The surface that this antibody Fv covered on PRTRC system protein C, from Lentisphaerota, took in a helical patch of aromatic and aliphatic side chains, a loop running from hydrophobic into acidic residues, and neighboring polar strands.

The target sequence was: MSSENTNTPAKRTFRFNGMVLDDPDPNMTPEKVLEFYTPLHAELNNSVIKGPSIGADGTKTYKIEVKIGDNN

The starting antibody was: VH: QVQLVQSGAEVKKPGASVKVSCKAFGYTSTNYYIHWVRQAPGQGLEWVGWIIPGIDYARYAQKFQGRVTMTRDTSISTAYMELSRLRSDDTAVYYCARSPILGNPRPMSWGQGTMVTVSS VL: DIQMTQSPSSVSASVGDRVTIACQASQYILDLVNWYQQRPGKAPQLLIYAADNLESGVPSRFSGSGSGTDFTLTINSLQPEDFATYYCQQLIDAPYTFGGGTKLEIK

Here is the predicted structure of the unmutated complex.
Amino acid sequence: MSSENTNTPAKRTFRFNGMVLDDPDPNMTPEKVLEFYTPLHAELNNSVIKGPSIGADGTKTYKIEVKIGDNN
Amino acid sequence: QVQLVQSGAEVKKPGASVKVSCKAFGYTSTNYYIHWVRQAPGQGLEWVGWIIPGIDYARYAQKFQGRVTMTRDTSISTAYMELSRLRSDDTAVYYCARSPILGNPRPMSWGQGTMVTVSS
Amino acid sequence: DIQMTQSPSSVSASVGDRVTIACQASQYILDLVNWYQQRPGKAPQLLIYAADNLESGVPSRFSGSGSGTDFTLTINSLQPEDFATYYCQQLIDAPYTFGGGTKLEIK
């Protein structure tokens, strides 16, 4: 396992249904980013955040996924 | 279908502040980004920041942090950008542009631009 | 900050030509690139978003491609109204930087 390297800071993206949500604050946890967007879009109320997936360049991608079968 | 109309041109002295307005017509939702982008004469485009009017939350480019304030008045569908401690290199056309929150980032409606001239 | 290097800075072409404009990011930005057209004295207008998605109302002679660091805008069969300056913009990380622009001139 390679050690961390501070020369190239990892960056992150947030995706929902393949679409991108802008990062509101790099100091927020991914869970707080989801909470930030939830009041703006009701379809996120029953969502979870998954990841990160790590790309070949070190980019972290977090996916927001709606829970299927939640409440009627 | 959304039209953004900006306030008129301004001439300011160094050290002053300017406040540019951006009024939306044909749409009343407050859940979108309003980006601010500037263009110095004969130069390219530079991102200043965005605001989400519905929650009164703004993010600024580091370069402008401490000099720029973005606000809104949702009762009149208007966003504002205020830039303080003006310098001659702040001379530019300032644009507002509207982008959806859910969806690929795409500033799809642009205001006509506001020329701000800073001269002694 | 992520730098967007756009080339060429200007190009002269004739009506009917195919023109390709390139944009290179200083680091990987996935497919998060927009392309804009700016006619003289006007605000920029969105042409392409997320590298290859044509914005509604934009003529099909415009297309985009690329991912990672290398992106292109292509105009097939250049028309007189396409005389303008074109910008790319990365949207992966703030500040959302633009390329330096490509001025398209008609011979």

Every structure here was computed, and every gain, loss or tie was an estimate rather than a measurement. Numbering is sequential along each chain, without an antibody numbering scheme.

## Mutant 1

The first mutant combined heavy-chain N104I + light-chain Y28D. The asparagine had grazed target Gly18, Met19 and Val20; the tyrosine had rested against target Asp57 and hydrogen-bonded to Lys11 through its own backbone. The pair ranked lower than the start and was dropped. No reliable pose emerged, though an aspartate placed beside target Asp57 may have been repelled.

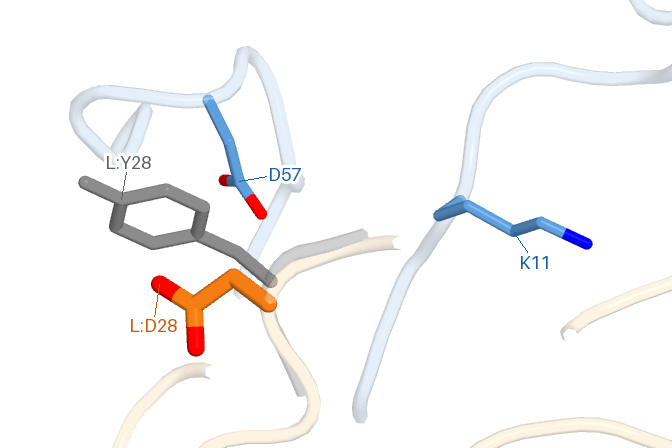
Light-chain Y28D is shown with target Lys11 and Asp57, the old side chain gray, the new one orange and target residues blue. These views use one predicted model apiece and draw its polar contacts as dashes; the text goes by what most predictions agree on, which may be fewer bonds.

## Mutant 2

Heavy-chain L102F enlarged a CDR-H3 leucine that touched target Phe16, Leu21 and His41. Predicted affinity was about the same, so the start remained the working design. The ring reached target Tyr37, Leu40 and Leu44 but gave up Phe16, perhaps an even trade.

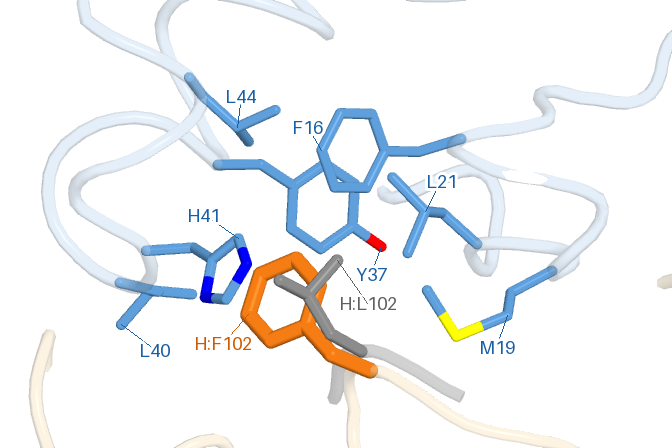
Heavy-chain L102F appears among target Phe16, Leu21, Tyr37, Leu40, His41 and Leu44.

## Mutant 3

Next came heavy-chain Y33R + Y57L + I101T. The first tyrosine had hydrogen-bonded to target Tyr37 and the Asp22 backbone, the second had engaged Pro24 and Phe36, and the isoleucine had met Tyr37, Leu40 and His41. The modelled interaction got far weaker. The antibody could not be placed with confidence, plausibly because hydrogen bonds and hydrophobic packing were disturbed together.

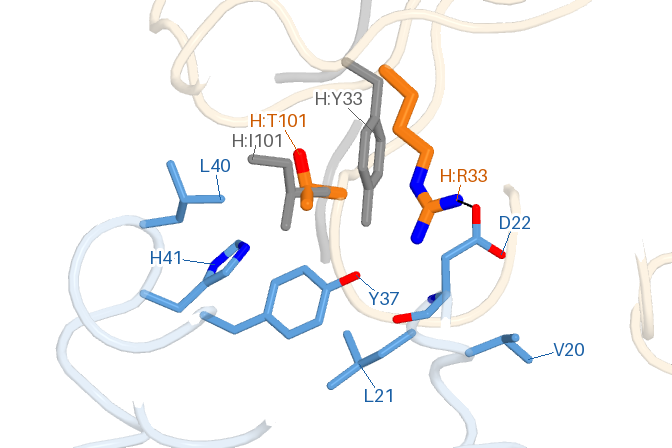
Heavy-chain I101T + Y33R are drawn with target Asp22, Tyr37, Leu40 and His41.

## Mutant 4

Heavy-chain G54A + L102F + light-chain V33L revisited the leucine facing target Phe16, Leu21 and His41, alongside two positions without steady target contact. This mutant ranked higher and became the working design.

The phenylalanine lay against target Met19, Leu21, Tyr37, Leu40, His41 and Leu44, and heavy-chain Gly103 gained a backbone hydrogen bond to target Val20. The alanine only brushed target Leu40, and light-chain Leu33 stayed out of contact. Since L102F alone had been neutral, its companions probably mattered, perhaps by shaping the loops.

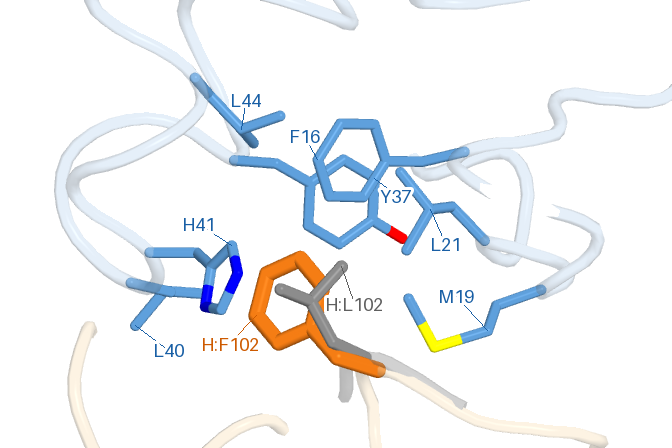
Heavy-chain L102F is shown with target Met19, Leu21, Tyr37, Leu40, His41 and Leu44.

## Mutant 5

Heavy-chain G103S replaced the glycine that had just bonded to target Val20. The mutant was predicted to bind more tightly and was kept. Yet serine merely skimmed target Met19 and Val20, and the salt bridge from light-chain Asp31 to target Arg15 disappeared. The contacts did not explain the gain; replacing a flexible glycine may have steadied CDR-H3.

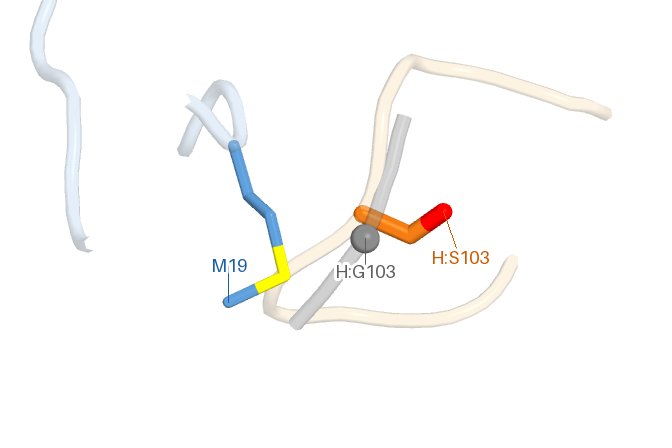
Heavy-chain G103S is drawn beside target Met19.

## Mutant 6

Heavy-chain N31Y + S103K exchanged that lightly engaged serine and a CDR-H1 asparagine that touched target Leu40 and hydrogen-bonded to its backbone. Predicted affinity was higher, and both changes were carried forward.

The tyrosine leaned on target Leu40 without the hydrogen bond, while the lysine hardly reached Met19. Light-chain Asp31 regained its salt bridge, and light-chain Tyr96 lost its hydrogen bond to target Asp22. An aromatic ring may have suited the nonpolar leucine, but neither change could be credited separately.

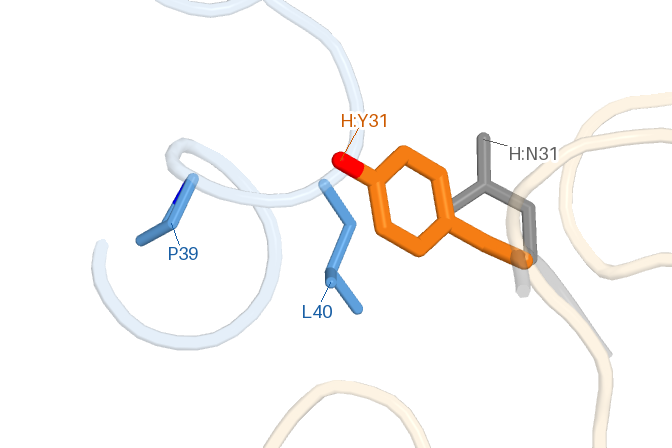
Heavy-chain N31Y appears with target Pro39 and Leu40.

## Mutant 7

Heavy-chain F102L + K103G restored two starting residues. The phenylalanine had sat among target Phe16, Leu21, Tyr37, Leu40, His41 and Leu44, with the lysine at the edge of Met19. This mutant ranked far lower. Glycine recovered its backbone bond to target Val20, but leucine fell short of Tyr37, Leu40 and Leu44. A less well-filled pocket and a looser loop could both have contributed.

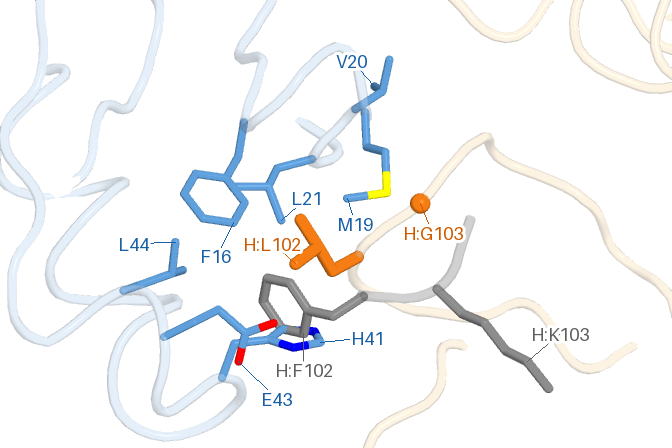
Heavy-chain F102L + K103G are shown with target Phe16, Met19, Val20, Leu21 and His41.

## Mutant 8

In CDR-H2, heavy-chain W50Y + Y57V changed two rings lying against target Pro24. The tryptophan had also hydrogen-bonded to target Asp22, while the tyrosine had bonded to the Pro24 backbone and touched Phe36. The result was expected to be a much weaker binder. Its pose was uncertain, but proline stacks well on aromatic faces, and smaller side chains probably covered it less well.

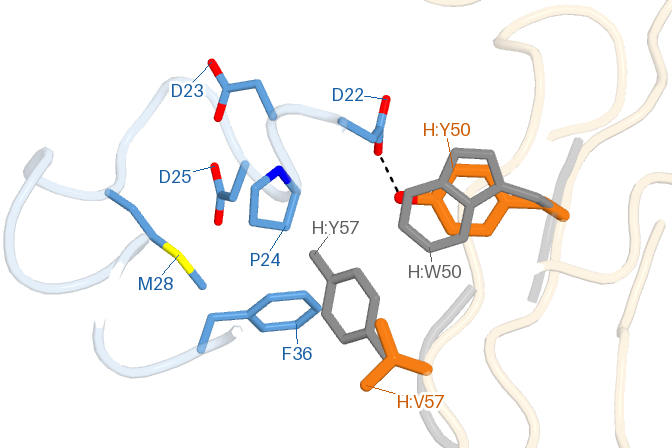
Heavy-chain W50Y + Y57V appear with target Asp22, Asp23, Pro24 and Phe36.

## Mutant 9

Heavy-chain Y33V changed only the CDR-H1 tyrosine that bonded to target Tyr37 and the Asp22 backbone. Predicted affinity was far lower, and no dependable pose remained. Valine is short and has no hydroxyl, so it presumably could not link the target's loop and helix as tyrosine had.

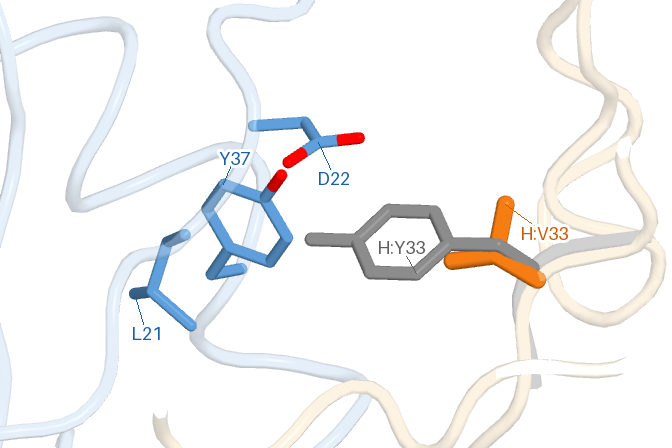
Heavy-chain Y33V is overlaid on the working design's pose, with target Leu21, Asp22 and Tyr37.

## Mutant 10

Heavy-chain K103G, now on its own, removed a side chain that only grazed target Met19. The modelled interaction became much weaker. Glycine brushed target Met19 and Val20, and heavy-chain Pro105 even gained contact with Val20, so lost packing was an unlikely explanation. With both serine and lysine outranking glycine here, backbone flexibility seemed the better guess.

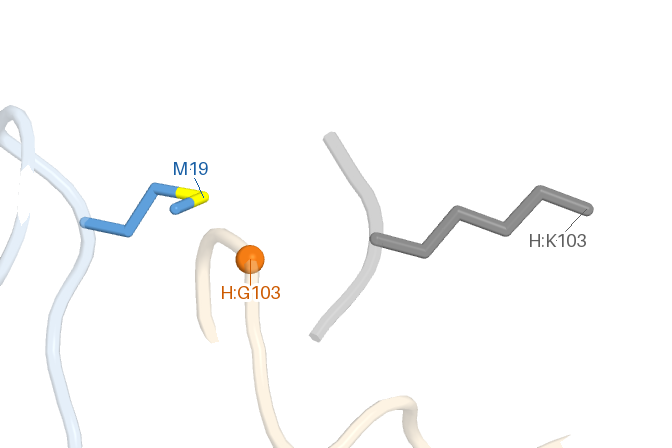
Heavy-chain K103G is shown near target Met19, with the previous antibody laid onto the mutant's pose.

## Mutant 11

Heavy-chain Y33H + light-chain Q27E + L30Y altered the tyrosine linking target Asp22 and Tyr37, a CDR-L1 glutamine hydrogen-bonded to target Lys11, and a leucine skimming Thr13, Arg15 and Thr61. The combination ranked far lower and gave no trustworthy structure. Given the valine result, losing the tyrosine was the leading suspect, although the light-chain changes could not be cleared.

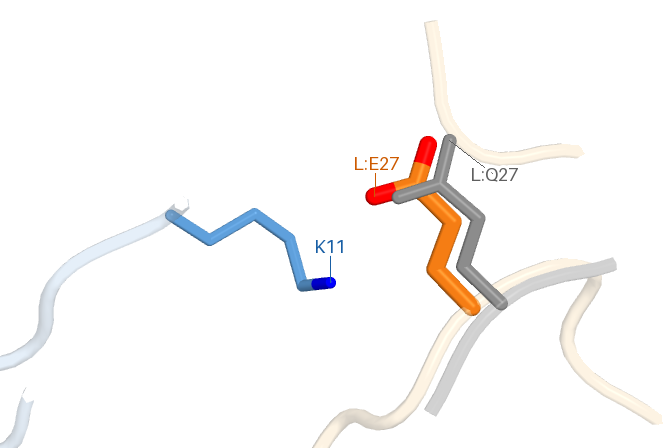
Light-chain Q27E is overlaid on the working design's pose beside target Lys11.

## Mutant 12

Heavy-chain I55Y + light-chain L32H put rings in place of an isoleucine touching target Phe36 and Leu40 and a leucine touching target Val20. This mutant was predicted to bind much more weakly. Its new contacts could not be assigned; tyrosine may have crowded the helix, or histidine may have been too polar for the valine.

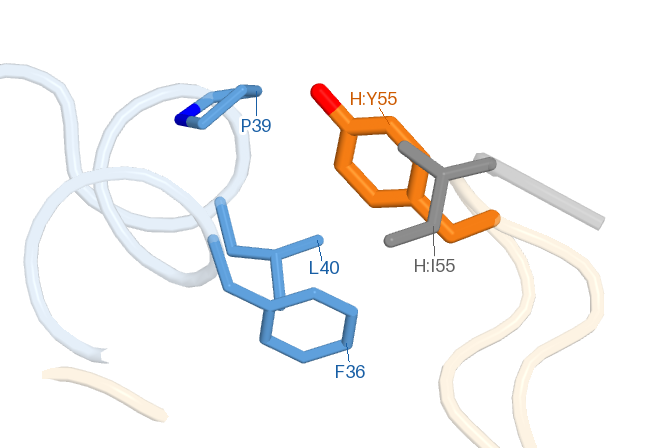
Heavy-chain I55Y is drawn with target Phe36, Pro39 and Leu40.

## Mutant 13

Then came heavy-chain R106N + light-chain D31P + L32G. The arginine had hydrogen-bonded to the backbone of target Val20, the aspartate had paired with Arg15, and the leucine had rested on Val20. Predicted affinity was much lower, with no settled pose. Proline cannot form a salt bridge and glycine offers no side chain for packing; together they may also have reshaped CDR-L1.

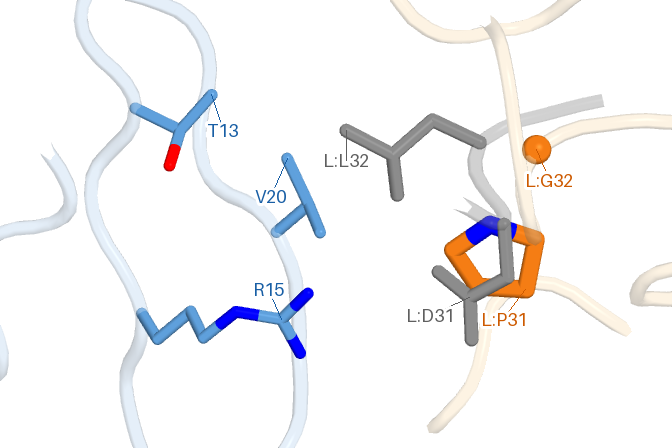
Light-chain L32G + D31P appear with target Thr13, Arg15 and Val20.

## Mutant 14

Heavy-chain I55D + N104D introduced aspartates where isoleucine had met target Phe36 and Leu40, and asparagine had met Met19. The modelled interaction got far weaker, and the complex was poorly defined. A likely cost was stripping water from charged groups to set them against nonpolar surfaces.

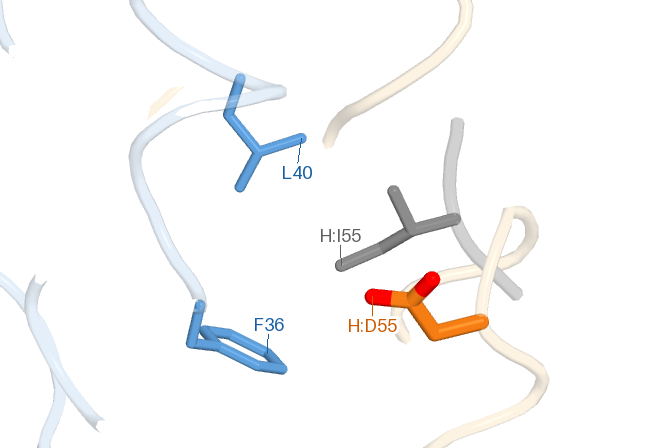
Heavy-chain I55D is shown beside target Phe36 and Leu40.

## Mutant 15

Heavy-chain F102W enlarged the ring in the pocket formed by target Phe16, Leu21, Tyr37, Leu40, His41 and Leu44. It ranked far lower than the working design. Without a reliable pose the reason stayed tentative, but tryptophan was probably too bulky for a space that accepted leucine and phenylalanine.

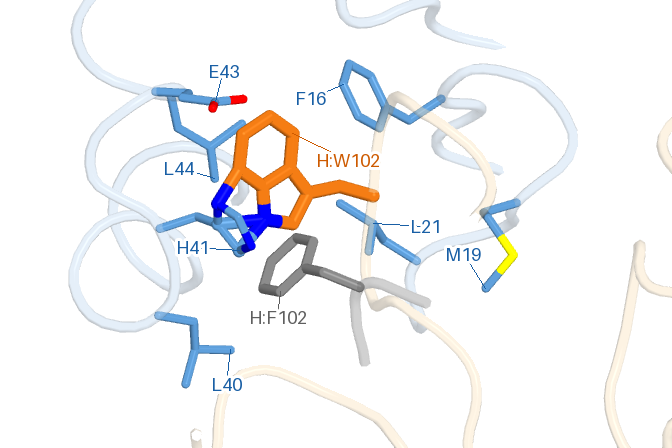
Heavy-chain F102W is drawn among target Phe16, Leu21, Leu40, His41 and Leu44.

## Mutant 16

Heavy-chain I55G + F102Y removed the side chain covering target Phe36 and Leu40 and added a hydroxyl to the ring in that same pocket. A much weaker binder was expected, and its placement was uncertain. Lost helix packing, a buried hydroxyl, or both could have been responsible.

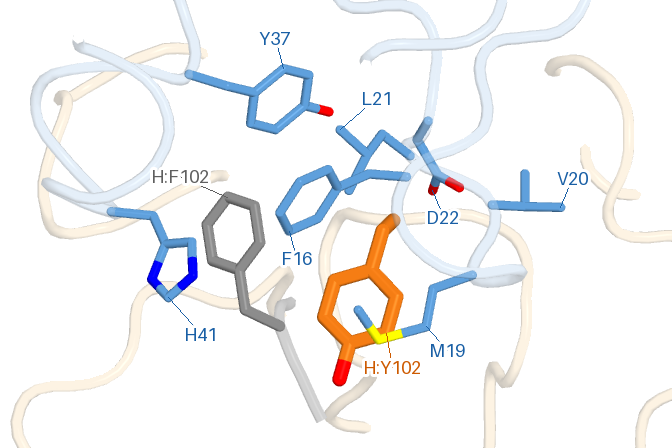
Heavy-chain F102Y is overlaid on the working design's pose, with target Phe16, Leu21, Tyr37 and His41.

## Mutant 17

Mutant 6 was still the working design when it received heavy-chain S99K + light-chain Q27D. The serine had no steady target contact, and the glutamine had hydrogen-bonded to target Lys11. This mutant was predicted to bind more tightly, and both changes were kept.

The aspartate formed a salt bridge with target Lys11, despite lying near the like-charged Asp57. The new lysine made no lasting contact, but heavy-chain Arg106 settled against target Met19, and light-chain Leu30 against target Thr59. Charge pairing was a plausible contributor, though an indirect effect of the lysine on CDR-H3 could not be excluded.

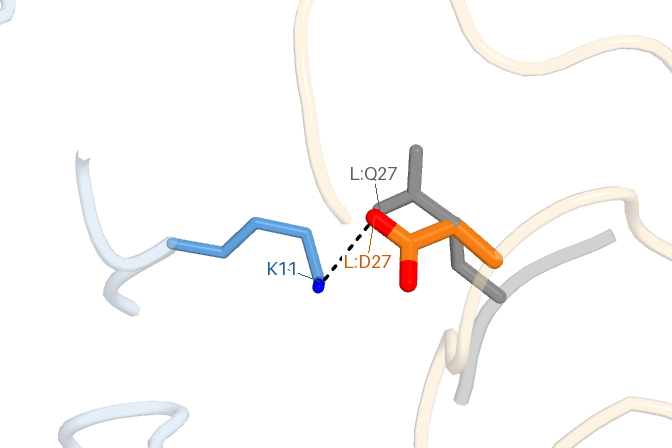
Light-chain Q27D appears beside target Lys11.

## The resulting design

Mutant 17 was the best overall and ranked far higher than the start, with a confidently modelled interface. It carried heavy-chain N31Y + G54A + S99K + L102F + G103K and light-chain Q27D + V33L.

Its sequence was: VH: QVQLVQSGAEVKKPGASVKVSCKAFGYTSTYYYIHWVRQAPGQGLEWVGWIIPAIDYARYAQKFQGRVTMTRDTSISTAYMELSRLRSDDTAVYYCARKPIFKNPRPMSWGQGTMVTVSS VL: DIQMTQSPSSVSASVGDRVTIACQASDYILDLLNWYQQRPGKAPQLLIYAADNLESGVPSRFSGSGSGTDFTLTINSLQPEDFATYYCQQLIDAPYTFGGGTKLEIK

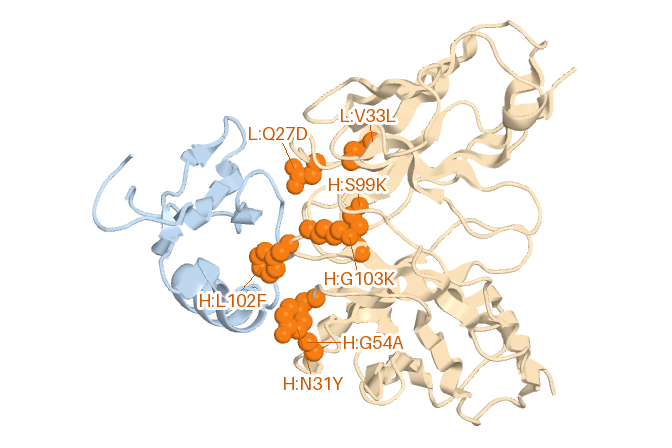
The whole complex is shown with the target pale blue, the antibody pale orange and side chains differing from the start as orange spheres.

So what did this target want from a binder? On its hydrophobic patch, the predictions favored closely fitted nonpolar side chains: heavy-chain Phe102 in the pocket, with heavy-chain Ile52, Ile55, Ile101 and Tyr31 across target Phe36, Tyr37 and Leu40. Around target Asp22 and Pro24, they favored aromatics that could both pack and hydrogen-bond, namely heavy-chain Tyr33, Trp50 and Tyr57. At the polar edge, the best design set light-chain Asp27 and Asp31 opposite target Lys11 and Arg15.

The clearest things to avoid came from single heavy-chain changes: valine at 33, tryptophan at 102, and glycine at 103, where serine or lysine ranked higher despite scarcely meeting the target. Less certainly, because those changes came in groups, the predictions disfavored charge, extra bulk or glycine at heavy-chain 55, smaller residues at heavy-chain 50 and 57, and the loss of light-chain Tyr28, Asp31 or Leu32.